The target is a winged helix-turn-helix domain-containing protein from Aeromonas. The binder, a nanobody, sits on a patch of strands and neighboring loops where hydrophobic side chains lie beside acidic ones.

Target sequence: MSNKNYKIAEDIIFSAAIFKLSKGERDIKLSNKEAELLEMLCDEAGSVIARGKLQETLWPNQDNTDTNLNRQILSLRRKLESIGLLDAIDTIPRVGYIFCAPVEISGEEEETVATDNIMPTPASMPQPRRQYSRRRYDQ

Starting nanobody: DVQLVESGGGLVQPGGSLRLSCAASESGSSLRNMAWYRQGPGEQRELVAVITTYLLTYYADSVKGRFTISRDNAKNMVYLLMSNLRPEDTAVYYCNRLSGGPWGQGTQVTVSS

Computed backbone of the complex, before any changes:
């Protein structure tokens, strides 16, 4: 489990290391597998993740993990919906899943952003696929 | 439920452009996460582009940089702007909710010299 914090849709914090979703004063605890699943989805937000990749990562060396994955997706969806995050995980039949909400990684492991990292290597160029229109008006 | 009607297809030369439209025939519900799919002759339907309710977009590798998906929620419309079309883009194009649902008739796009 990583030490990353994810900011989802402006007002939800996913703290992966402590298995927690937060919105304001409301906290929801995730199981270990739910947190691992959500971390994978958030790391690949806006991209389709194949079922096989999820299964291999979450249940290495196990066969017949379809029921396990389906159960975890359903459970995670319910918890996300309970904290107000609707339509955040979609299913692409026979292919996999996609995380459809904006994700910002807080405390990203960019502590190595030294003065010379202004000139990124080509392998680190951001993907142009994501469009993010956000409301940041706080009351 | 939502009935979706695709339009804007046609015959176009390679390198040309088309703009497809997807209209909800019933008002009242949001489109949610939406996608364009296509199905070529004898092929299975494949995902082409996605636009989420949060306006994030995703494209199949084969169309990146050439196709642009957009939406107008006030009109319950989703669009696919296709540029620099190639013969392999020839297919019936469908819109639907990302998770699936009833399919419309689609709109034929034919790219031929």
């Amino acid at each position: 489990m990583s030490n990353k914090n994810y900011k989802i849709a402006e007002d939800i914090i996913f703290s992966a290391a402590i298995f927690k979703l937060s919105k304001g004063e409301r906290d929801i605890k995730l199981s270990n597998k739910e947190a691992e699943l959500l971390e994978m989805l958030c790391d690949e937000a806006g991209s389709v993740i194949a079922r096989g990749k999820l299964q291999e990562t979450l249940w290495p060396n196990q066969d017949n993990t379809d029921t396990n994955l389906n159960r975890q997706i359903l459970s995670l969806r319910r918890k996300l919906e309970s904290i107000g995050l609707l339509d955040a995980i979609d299913t692409i039949p026979r292919v996999g899943y996609i995380f459809c909400a904006p994700v910002e990684i807080s405390g990203e492991e960019e502590e190595t952003v030294a003065t010379d990292n202004i000139m990124p290597t080509p392998a680190s160029m951001p993907q142009p696929r994501r469009q993010y229109s956000r409301r940041r008006y706080d009351q | 439920d939502v009935q979706l009607v695709e339009s804007g297809g046609g015959l176009v030369q390679p390198g040309g452009s088309l703009r497809l439209s997807c209209a909800a025939s019933e008002s009242g519900s949001s489109l949610r996460n939406m996608a364009w799919y296509r199905q070529g002759p004898g092929e299975q339907r494949e995902l082409v582009a996605v636009i989420t309710t949060y306006l994030l977009t995703y494209y199949a590798d084969s169309v990146k940089g050439r196709f642009t998906i957009s939406r107008d929620n006030a009109k319950n419309m989703v669009y696919l702007l296709m540029s620099n079309l190639r013969p392999e883009d020839t297919a019936v194009y469908y819109c639907n909710r990302l998770s699936g649902g009833p399919w419309g008739q689609g709109t034929q796009v034919t790219v031929s010299s």

All structures and outcomes here are computed predictions, and none has been checked by experiment. Each variant is made from the best design so far, the incumbent, and compared with it. Edits are always to the binder.

## Variant 1: Edits across the three loops

The edits are Asn33→Ser in CDR1, Thr53→Tyr and Leu55→Arg in CDR2, and Leu98→Val in CDR3. Asn33 hydrogen-bonds to the target's Asp90 and Asp87 backbone and touches its Cys100, while Leu98 rests on target Asp90 and Ile92. Thr53 only grazes target Asp87, and Leu55 has no lasting partner.

The combination is predicted to be deleterious. The variant cannot be placed reliably on the target. Shortening Asn33 and Leu98 may cost useful contacts, but no single edit can be blamed.

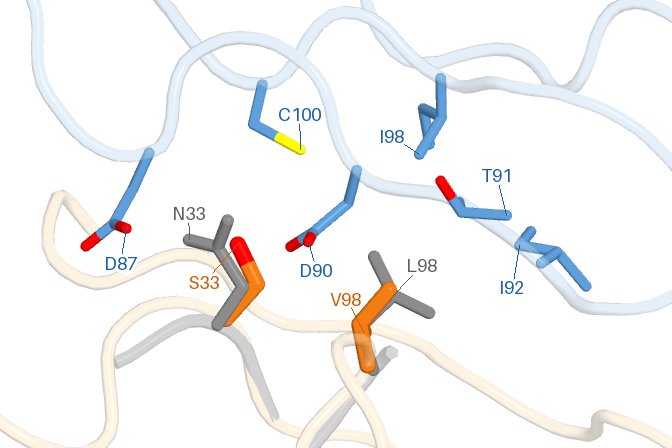
Asn33→Ser and Leu98→Val are overlaid on the incumbent's pose, with old side chains in gray, new ones in orange and target residues, including Asp87, Asp90 and Ile92, in blue. Dashes in these pictures mark polar contacts in a single prediction; the text goes by what most predictions agree on, which may be fewer bonds.

## Variant 2: Positions 32, 54, 98 and 99

This variant combines Arg32→His, Tyr54→Thr, Leu98→Phe and Ser99→Met. Arg32 forms a salt bridge with target Asp87. Tyr54 lies against the target's Cys100, Ala101 and Pro102 and hydrogen-bonds to its Leu86 backbone. Leu98 meets target Asp90 and Ile92, and Ser99 brushes target Asp90, Thr91 and Pro93.

It ranks lower, and no dependable binding mode emerges. Giving up both a salt bridge and an aromatic ring is a plausible cause.

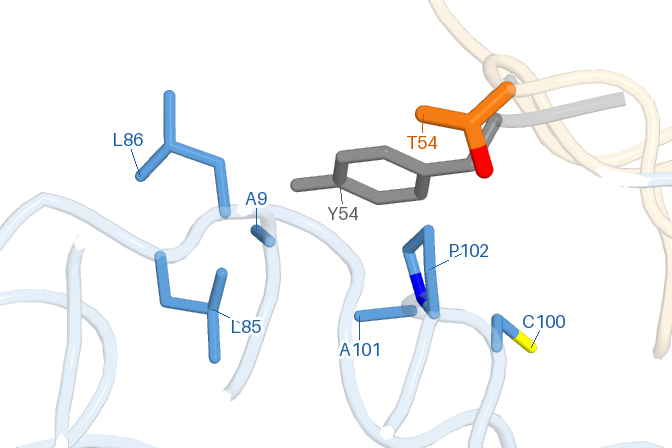
Tyr54→Thr is overlaid on the incumbent's pose near target Leu86, Ala101 and Pro102.

## Variant 3: Positions 52 and 99

Thr52→Phe in CDR2 comes with Ser99→Asn in CDR3. Thr52 touches target Cys100 and hydrogen-bonds to its backbone, whereas Ser99 hardly reaches the target.

The predicted effect is strongly positive, and both edits carry forward. Phe52 gives up the hydrogen bond and settles against target Ile98 and Cys100, while Asn99 hydrogen-bonds to the target's Asp90 and Thr91 backbone. The pose shifts: binder Tyr58 takes over from Leu98 on target Ile92, Asn33 leaves target Cys100, and Leu56 leaves target Ala101. The ring probably suits this nonpolar patch, and the longer amide reaches polar groups that serine only skims, though their contributions cannot be separated here.

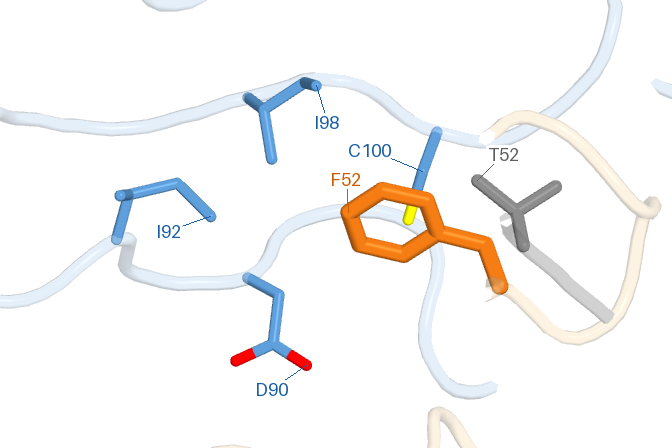
Thr52→Phe is shown with target Asp90, Ile92, Ile98 and Cys100.

## Variant 4: Positions 30, 54, 56 and 99

Next come Ser30→Thr, Tyr54→Trp, Leu56→Ala and Asn99→Gly. Ser30 makes no consistent contact. In the shifted pose, Tyr54 leans on target Ala101 and Pro102, Leu56 on target Gly46 and Cys100, and Asn99 bonds to target Asp90 and Thr91.

Predicted affinity is far lower, and the binder's placement is uncertain. Alanine and glycine probably strip away packing and hydrogen bonds, while the part played by tryptophan is unclear.

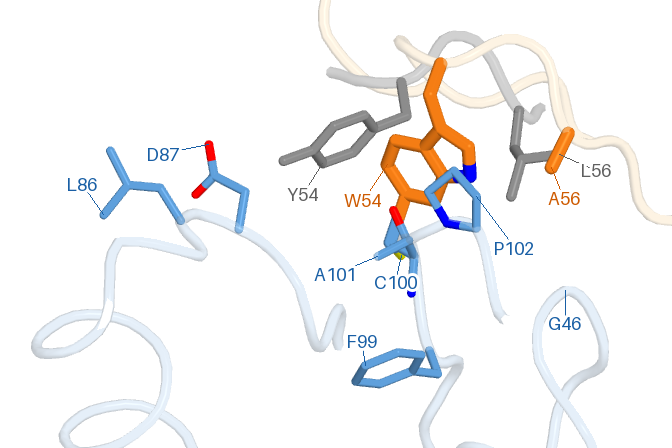
Tyr54→Trp and Leu56→Ala appear beside target Gly46, Cys100, Ala101 and Pro102.

## Variant 5: Positions 52, 54, 56 and 99

The edits are Phe52→Thr, Tyr54→Trp, Leu56→Gly and Asn99→Gly. The three CDR2 residues together cover target Gly46, Ile98 and Cys100 through Pro102, and Asn99 ties CDR3 to target Asp90 and Thr91.

This set is predicted to impair binding severely. There is no trustworthy pose to inspect, but removing so much side chain at 52, 56 and 99 likely leaves too little to hold the target.

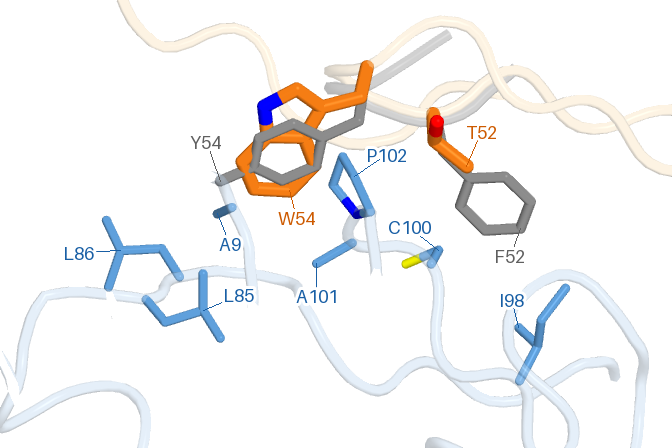
Tyr54→Trp and Phe52→Thr are superimposed on the incumbent's pose near target Ile98, Cys100 and Pro102.

## Variant 6: Two polar contacts

Arg32→Gly and Asn99→Ser change residues facing the target's aspartates. Arg32 pairs with target Asp87, and Asn99 with target Asp90 and the Thr91 backbone.

The variant ranks far lower and finds no convincing position. Since CDR2 is unchanged, its hydrophobic packing seems to need support from the other loops. Glycine may also loosen CDR1.

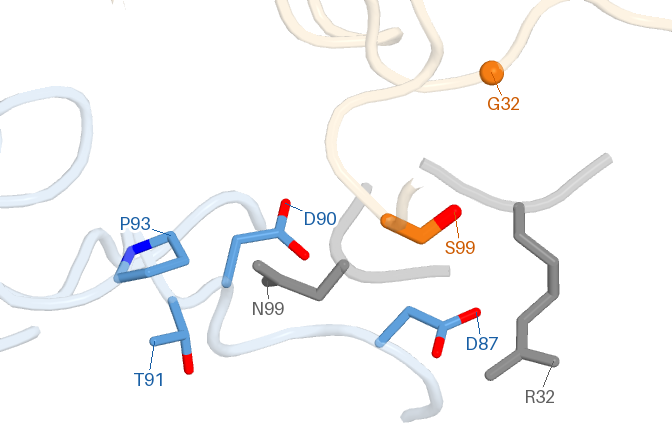
Asn99→Ser and Arg32→Gly are shown with target Asp87, Asp90, Thr91 and Pro93.

## Variant 7: An amide at 56

Leu56→Asn replaces the CDR2 side chain lying against target Gly46 and Cys100.

This edit alone is predicted to be highly deleterious, leaving the pose unresolved. Asparagine is close to leucine in size, so polarity is the likely problem: burying an amide is costly unless it finds hydrogen-bond partners.

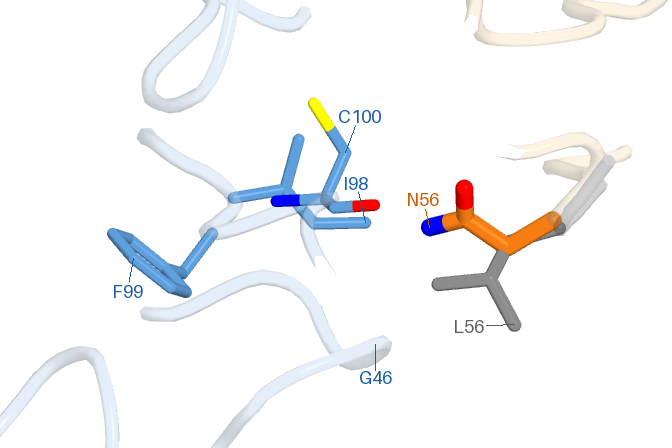
Leu56→Asn is shown near target Gly46, Ile98 and Cys100.

## Variant 8: A larger ring at 52

Phe52→Trp enlarges the ring that contacts target Ile98 and Cys100.

The predicted effect is negative. Trp52 keeps those partners, adds target Ile92 and hydrogen-bonds to target Asp90. The pose shifts, bringing Leu56 onto target Ile98, while Asn99 loses its own bond to target Asp90. The bigger ring appears to gain its contacts at the expense of CDR3, a reminder to judge an edit across the whole interface.

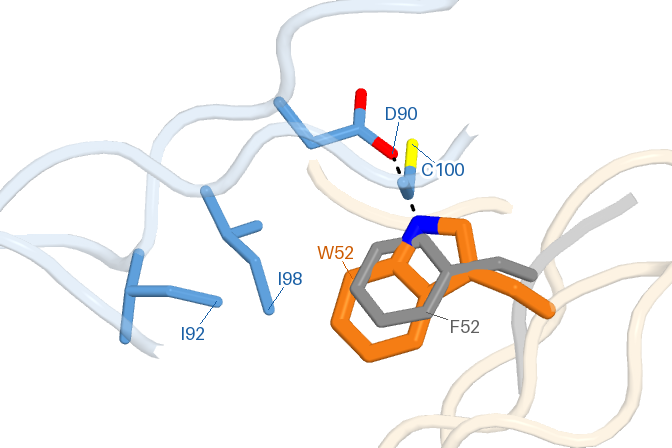
Phe52→Trp appears among target Asp90, Ile92, Ile98 and Cys100.

## Variant 9: Methionine at 54

Tyr54→Met puts a flexible hydrophobic chain in place of the ring resting on target Ala101 and Pro102.

Predicted affinity is much lower, and no reliable complex results. Hydrophobicity alone seems insufficient here. Aromatic rings often stack well on proline, and methionine offers no such flat face.

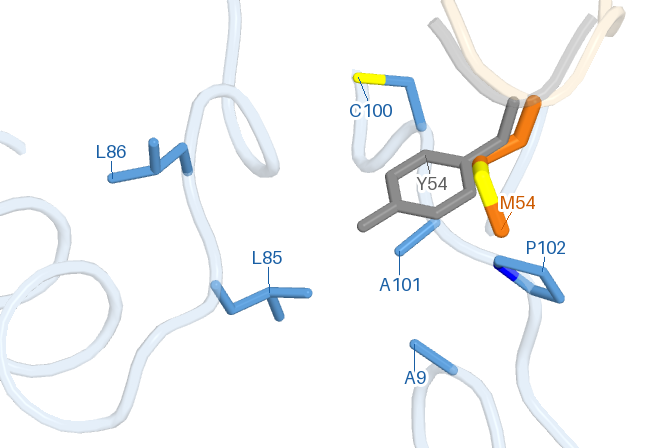
Tyr54→Met is shown with target Leu86, Cys100, Ala101 and Pro102.

## Variant 10: Glycine at 55

Leu55→Gly removes a CDR2 side chain that has no stable contact with the target.

The edit is predicted to be beneficial and joins the incumbent. Gly55 has no stable contact either, so the interface does not explain the gain. Glycine may ease the turn between Tyr54 and Leu56.

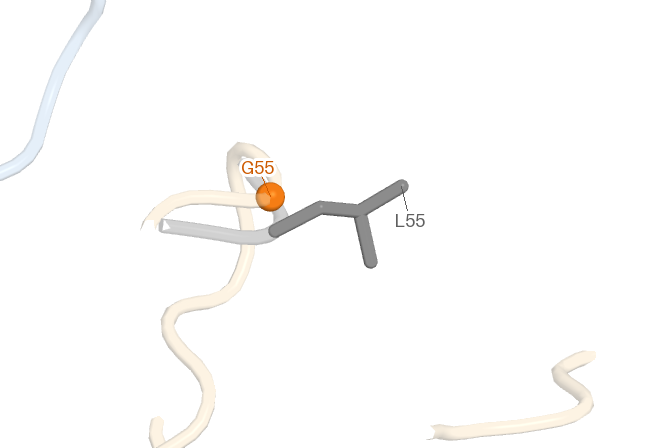
Leu55→Gly is shown with no target residue near enough to draw.

## Variant 11: A charge at 52

Phe52→Glu exchanges the ring on target Ile98 and Cys100 for a carboxylate.

The variant ranks far below the incumbent, with no well-defined pose. A negative charge probably suits neither the nonpolar patch nor the nearby target Asp90.

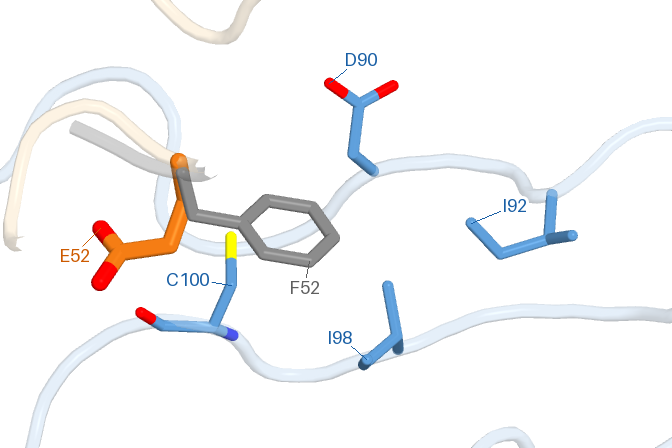
Phe52→Glu is overlaid on the incumbent's pose beside target Asp90, Ile92, Ile98 and Cys100.

## Variant 12: Positions 32, 52, 53 and 98

Here the edits are Arg32→Thr, Phe52→Asn, Thr53→Arg and Leu98→Gly. Arg32 forms its salt bridge with target Asp87, which Thr53 just brushes. Phe52 covers target Ile98 and Cys100, and Leu98 touches target Asp90.

Together they are predicted to impair binding greatly, and the new contacts cannot be read with confidence. Losing the ring at 52 is a likely contributor, as with glutamate, though the other edits may matter too.

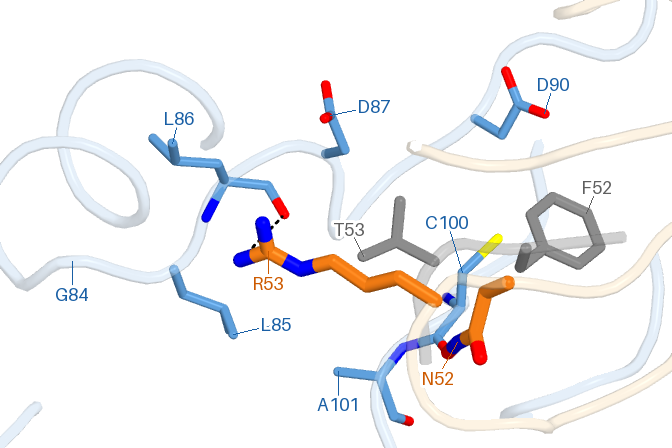
Phe52→Asn and Thr53→Arg are shown near target Leu86, Asp87, Asp90 and Cys100.

## Variant 13: Positions 52, 53, 54 and 99

Phe52→Thr and Asn99→Ser restore starting residues, alongside Thr53→Ile and Tyr54→Trp. In the incumbent, Phe52 and Tyr54 span target Ile98 and Cys100 through Pro102, Thr53 skims target Asp87, and Asn99 bonds to target Asp90 and Thr91.

The predicted effect is strongly negative. The pose shifts and several starting contacts return, including the bond from Thr52 to the target's Cys100 backbone. Trp54 spreads onto target Leu85, Asp87, Ala88 and Cys100, while Ile53 stays marginal. However, Ser99 lacks the asparagine's hydrogen bonds, Leu56 leaves target Cys100, and Tyr58 leaves target Ile92. Broader packing at 54 apparently cannot replace the Phe52 and Asn99 pair.

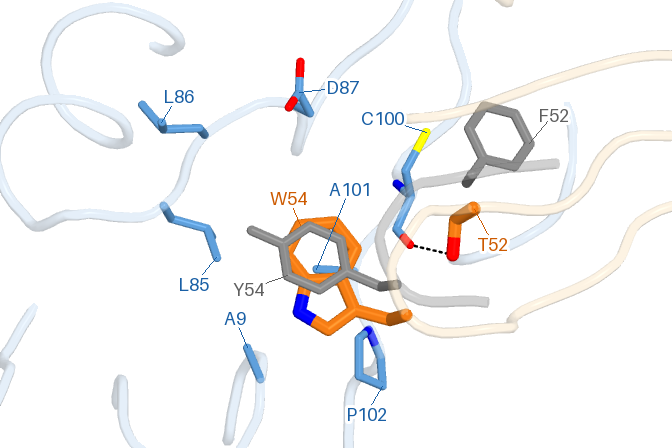
Tyr54→Trp and Phe52→Thr appear with target Leu85, Asp87, Cys100 and Pro102.

## Variant 14: Tryptophan at 58

Tyr58→Trp changes the CDR2 ring that lies against target Val48 and Ile92.

The edit is predicted to be neutral, so the incumbent stays. Trp58 keeps only target Ile92, suggesting that either aromatic residue can serve here.

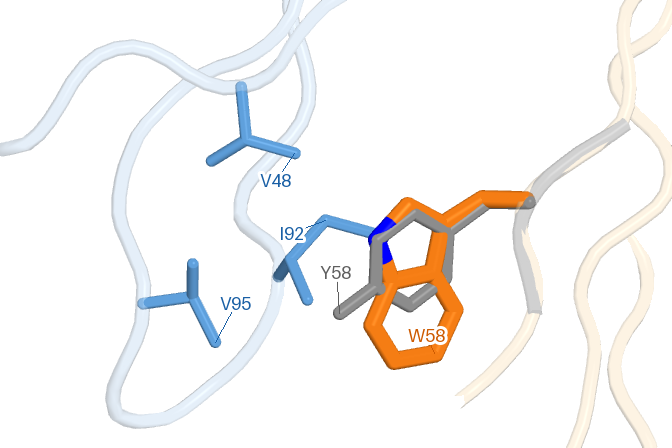
Tyr58→Trp is shown beside target Val48, Ile92 and Val95.

## Variant 15: Positions 32, 53, 57 and 58

Tyr58→Trp returns with Arg32→Ser, Thr53→Ile and Thr57→Leu. Tyr58 meets target Val48 and Ile92, Arg32 pairs with target Asp87, Thr53 grazes that same aspartate, and Thr57 has no regular partner.

The set is predicted to improve binding, and all four edits are kept. Ser32 hydrogen-bonds to target Asp87, so a salt bridge from this position appears dispensable. Trp58 rests on target Ile92, Ile53 brushes target Leu86 and Asp87, and Leu57 makes no persistent contact. Elsewhere, Tyr54 gains target Ala88 and Cys100, and Leu56 gains target Ile98. CDR2 may simply be better seated. Because Trp58 alone is neutral, the gain probably depends on the other edits or on the combination.

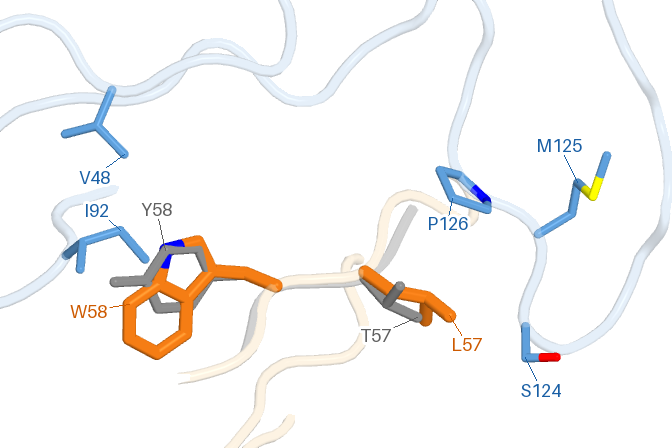
Tyr58→Trp and Thr57→Leu are shown near target Val48, Ile92 and Met125, with the previous binder overlaid on the new pose.

## Variant 16: Positions 54, 56, 57 and 97

The edits are Tyr54→Lys, Leu56→Tyr, Leu57→His and Arg97→Asn. Tyr54 now nestles among the target's Leu85, Ala88 and Cys100 through Pro102, with a hydrogen bond to its Leu86 backbone. Leu56 touches target Gly46, Ile98 and Cys100, Leu57 has no fixed partner, and Arg97 in CDR3 forms a salt bridge with target Asp87.

Predicted affinity is far lower, and the binder has no credible placement. Putting a charge into the nonpolar niche at 54 while removing a salt bridge could account for this.

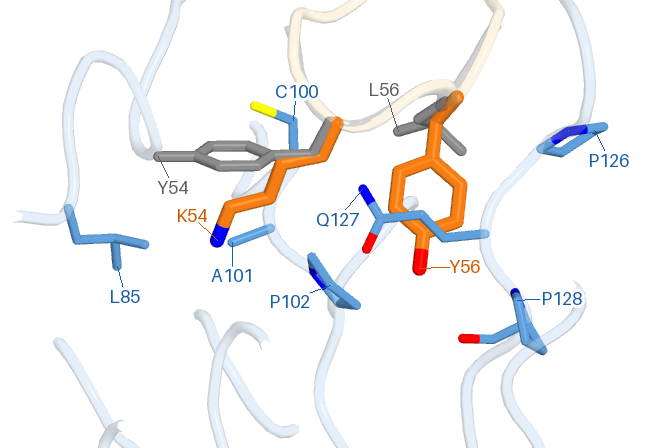
Tyr54→Lys and Leu56→Tyr are overlaid on the incumbent's pose near target Leu85, Cys100, Ala101 and Pro102.

## What the predictions favor

The best design is variant 15, which ranks far higher than the start. It carries Arg32→Ser, Thr52→Phe, Thr53→Ile, Leu55→Gly, Thr57→Leu, Tyr58→Trp and Ser99→Asn, and its interface is predicted with confidence.

Final nanobody: DVQLVESGGGLVQPGGSLRLSCAASESGSSLSNMAWYRQGPGEQRELVAVIFIYGLLWYADSVKGRFTISRDNAKNMVYLLMSNLRPEDTAVYYCNRLNGGPWGQGTQVTVSS

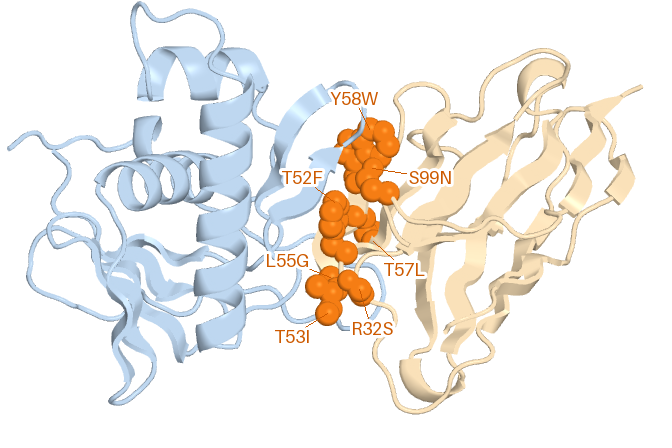
The final complex shows the target in pale blue and the binder in pale orange, with side chains that differ from the start as orange spheres.

Against this target, the predictions favor a hydrophobic CDR2 face. That means phenylalanine at 52 on target Ile98 and Cys100, tyrosine at 54 between the target loops bearing Leu85 and Pro102, and leucine at 56 beside target Gly46. Tyrosine or tryptophan at 58 covers target Ile92, which framework Leu47 also touches in the final design. Glycine is preferred to leucine at 55, although neither engages the target.

The target's aspartates call for polar partners. Binder Asn33 and Asn99 hydrogen-bond to target Asp90 and nearby backbone, with Leu98 packed alongside, while binder Ser32 and Arg97 engage target Asp87.

The single edits argue against a negative charge or an oversized ring at 52, a flexible chain in place of the ring at 54, and a polar amide at 56. Every variant that shortens Asn99 also ranks far lower, though always with other edits. Extra contact in one place is not enough in these predictions when it comes with the loss of the Asn99 hydrogen bond to target Asp90.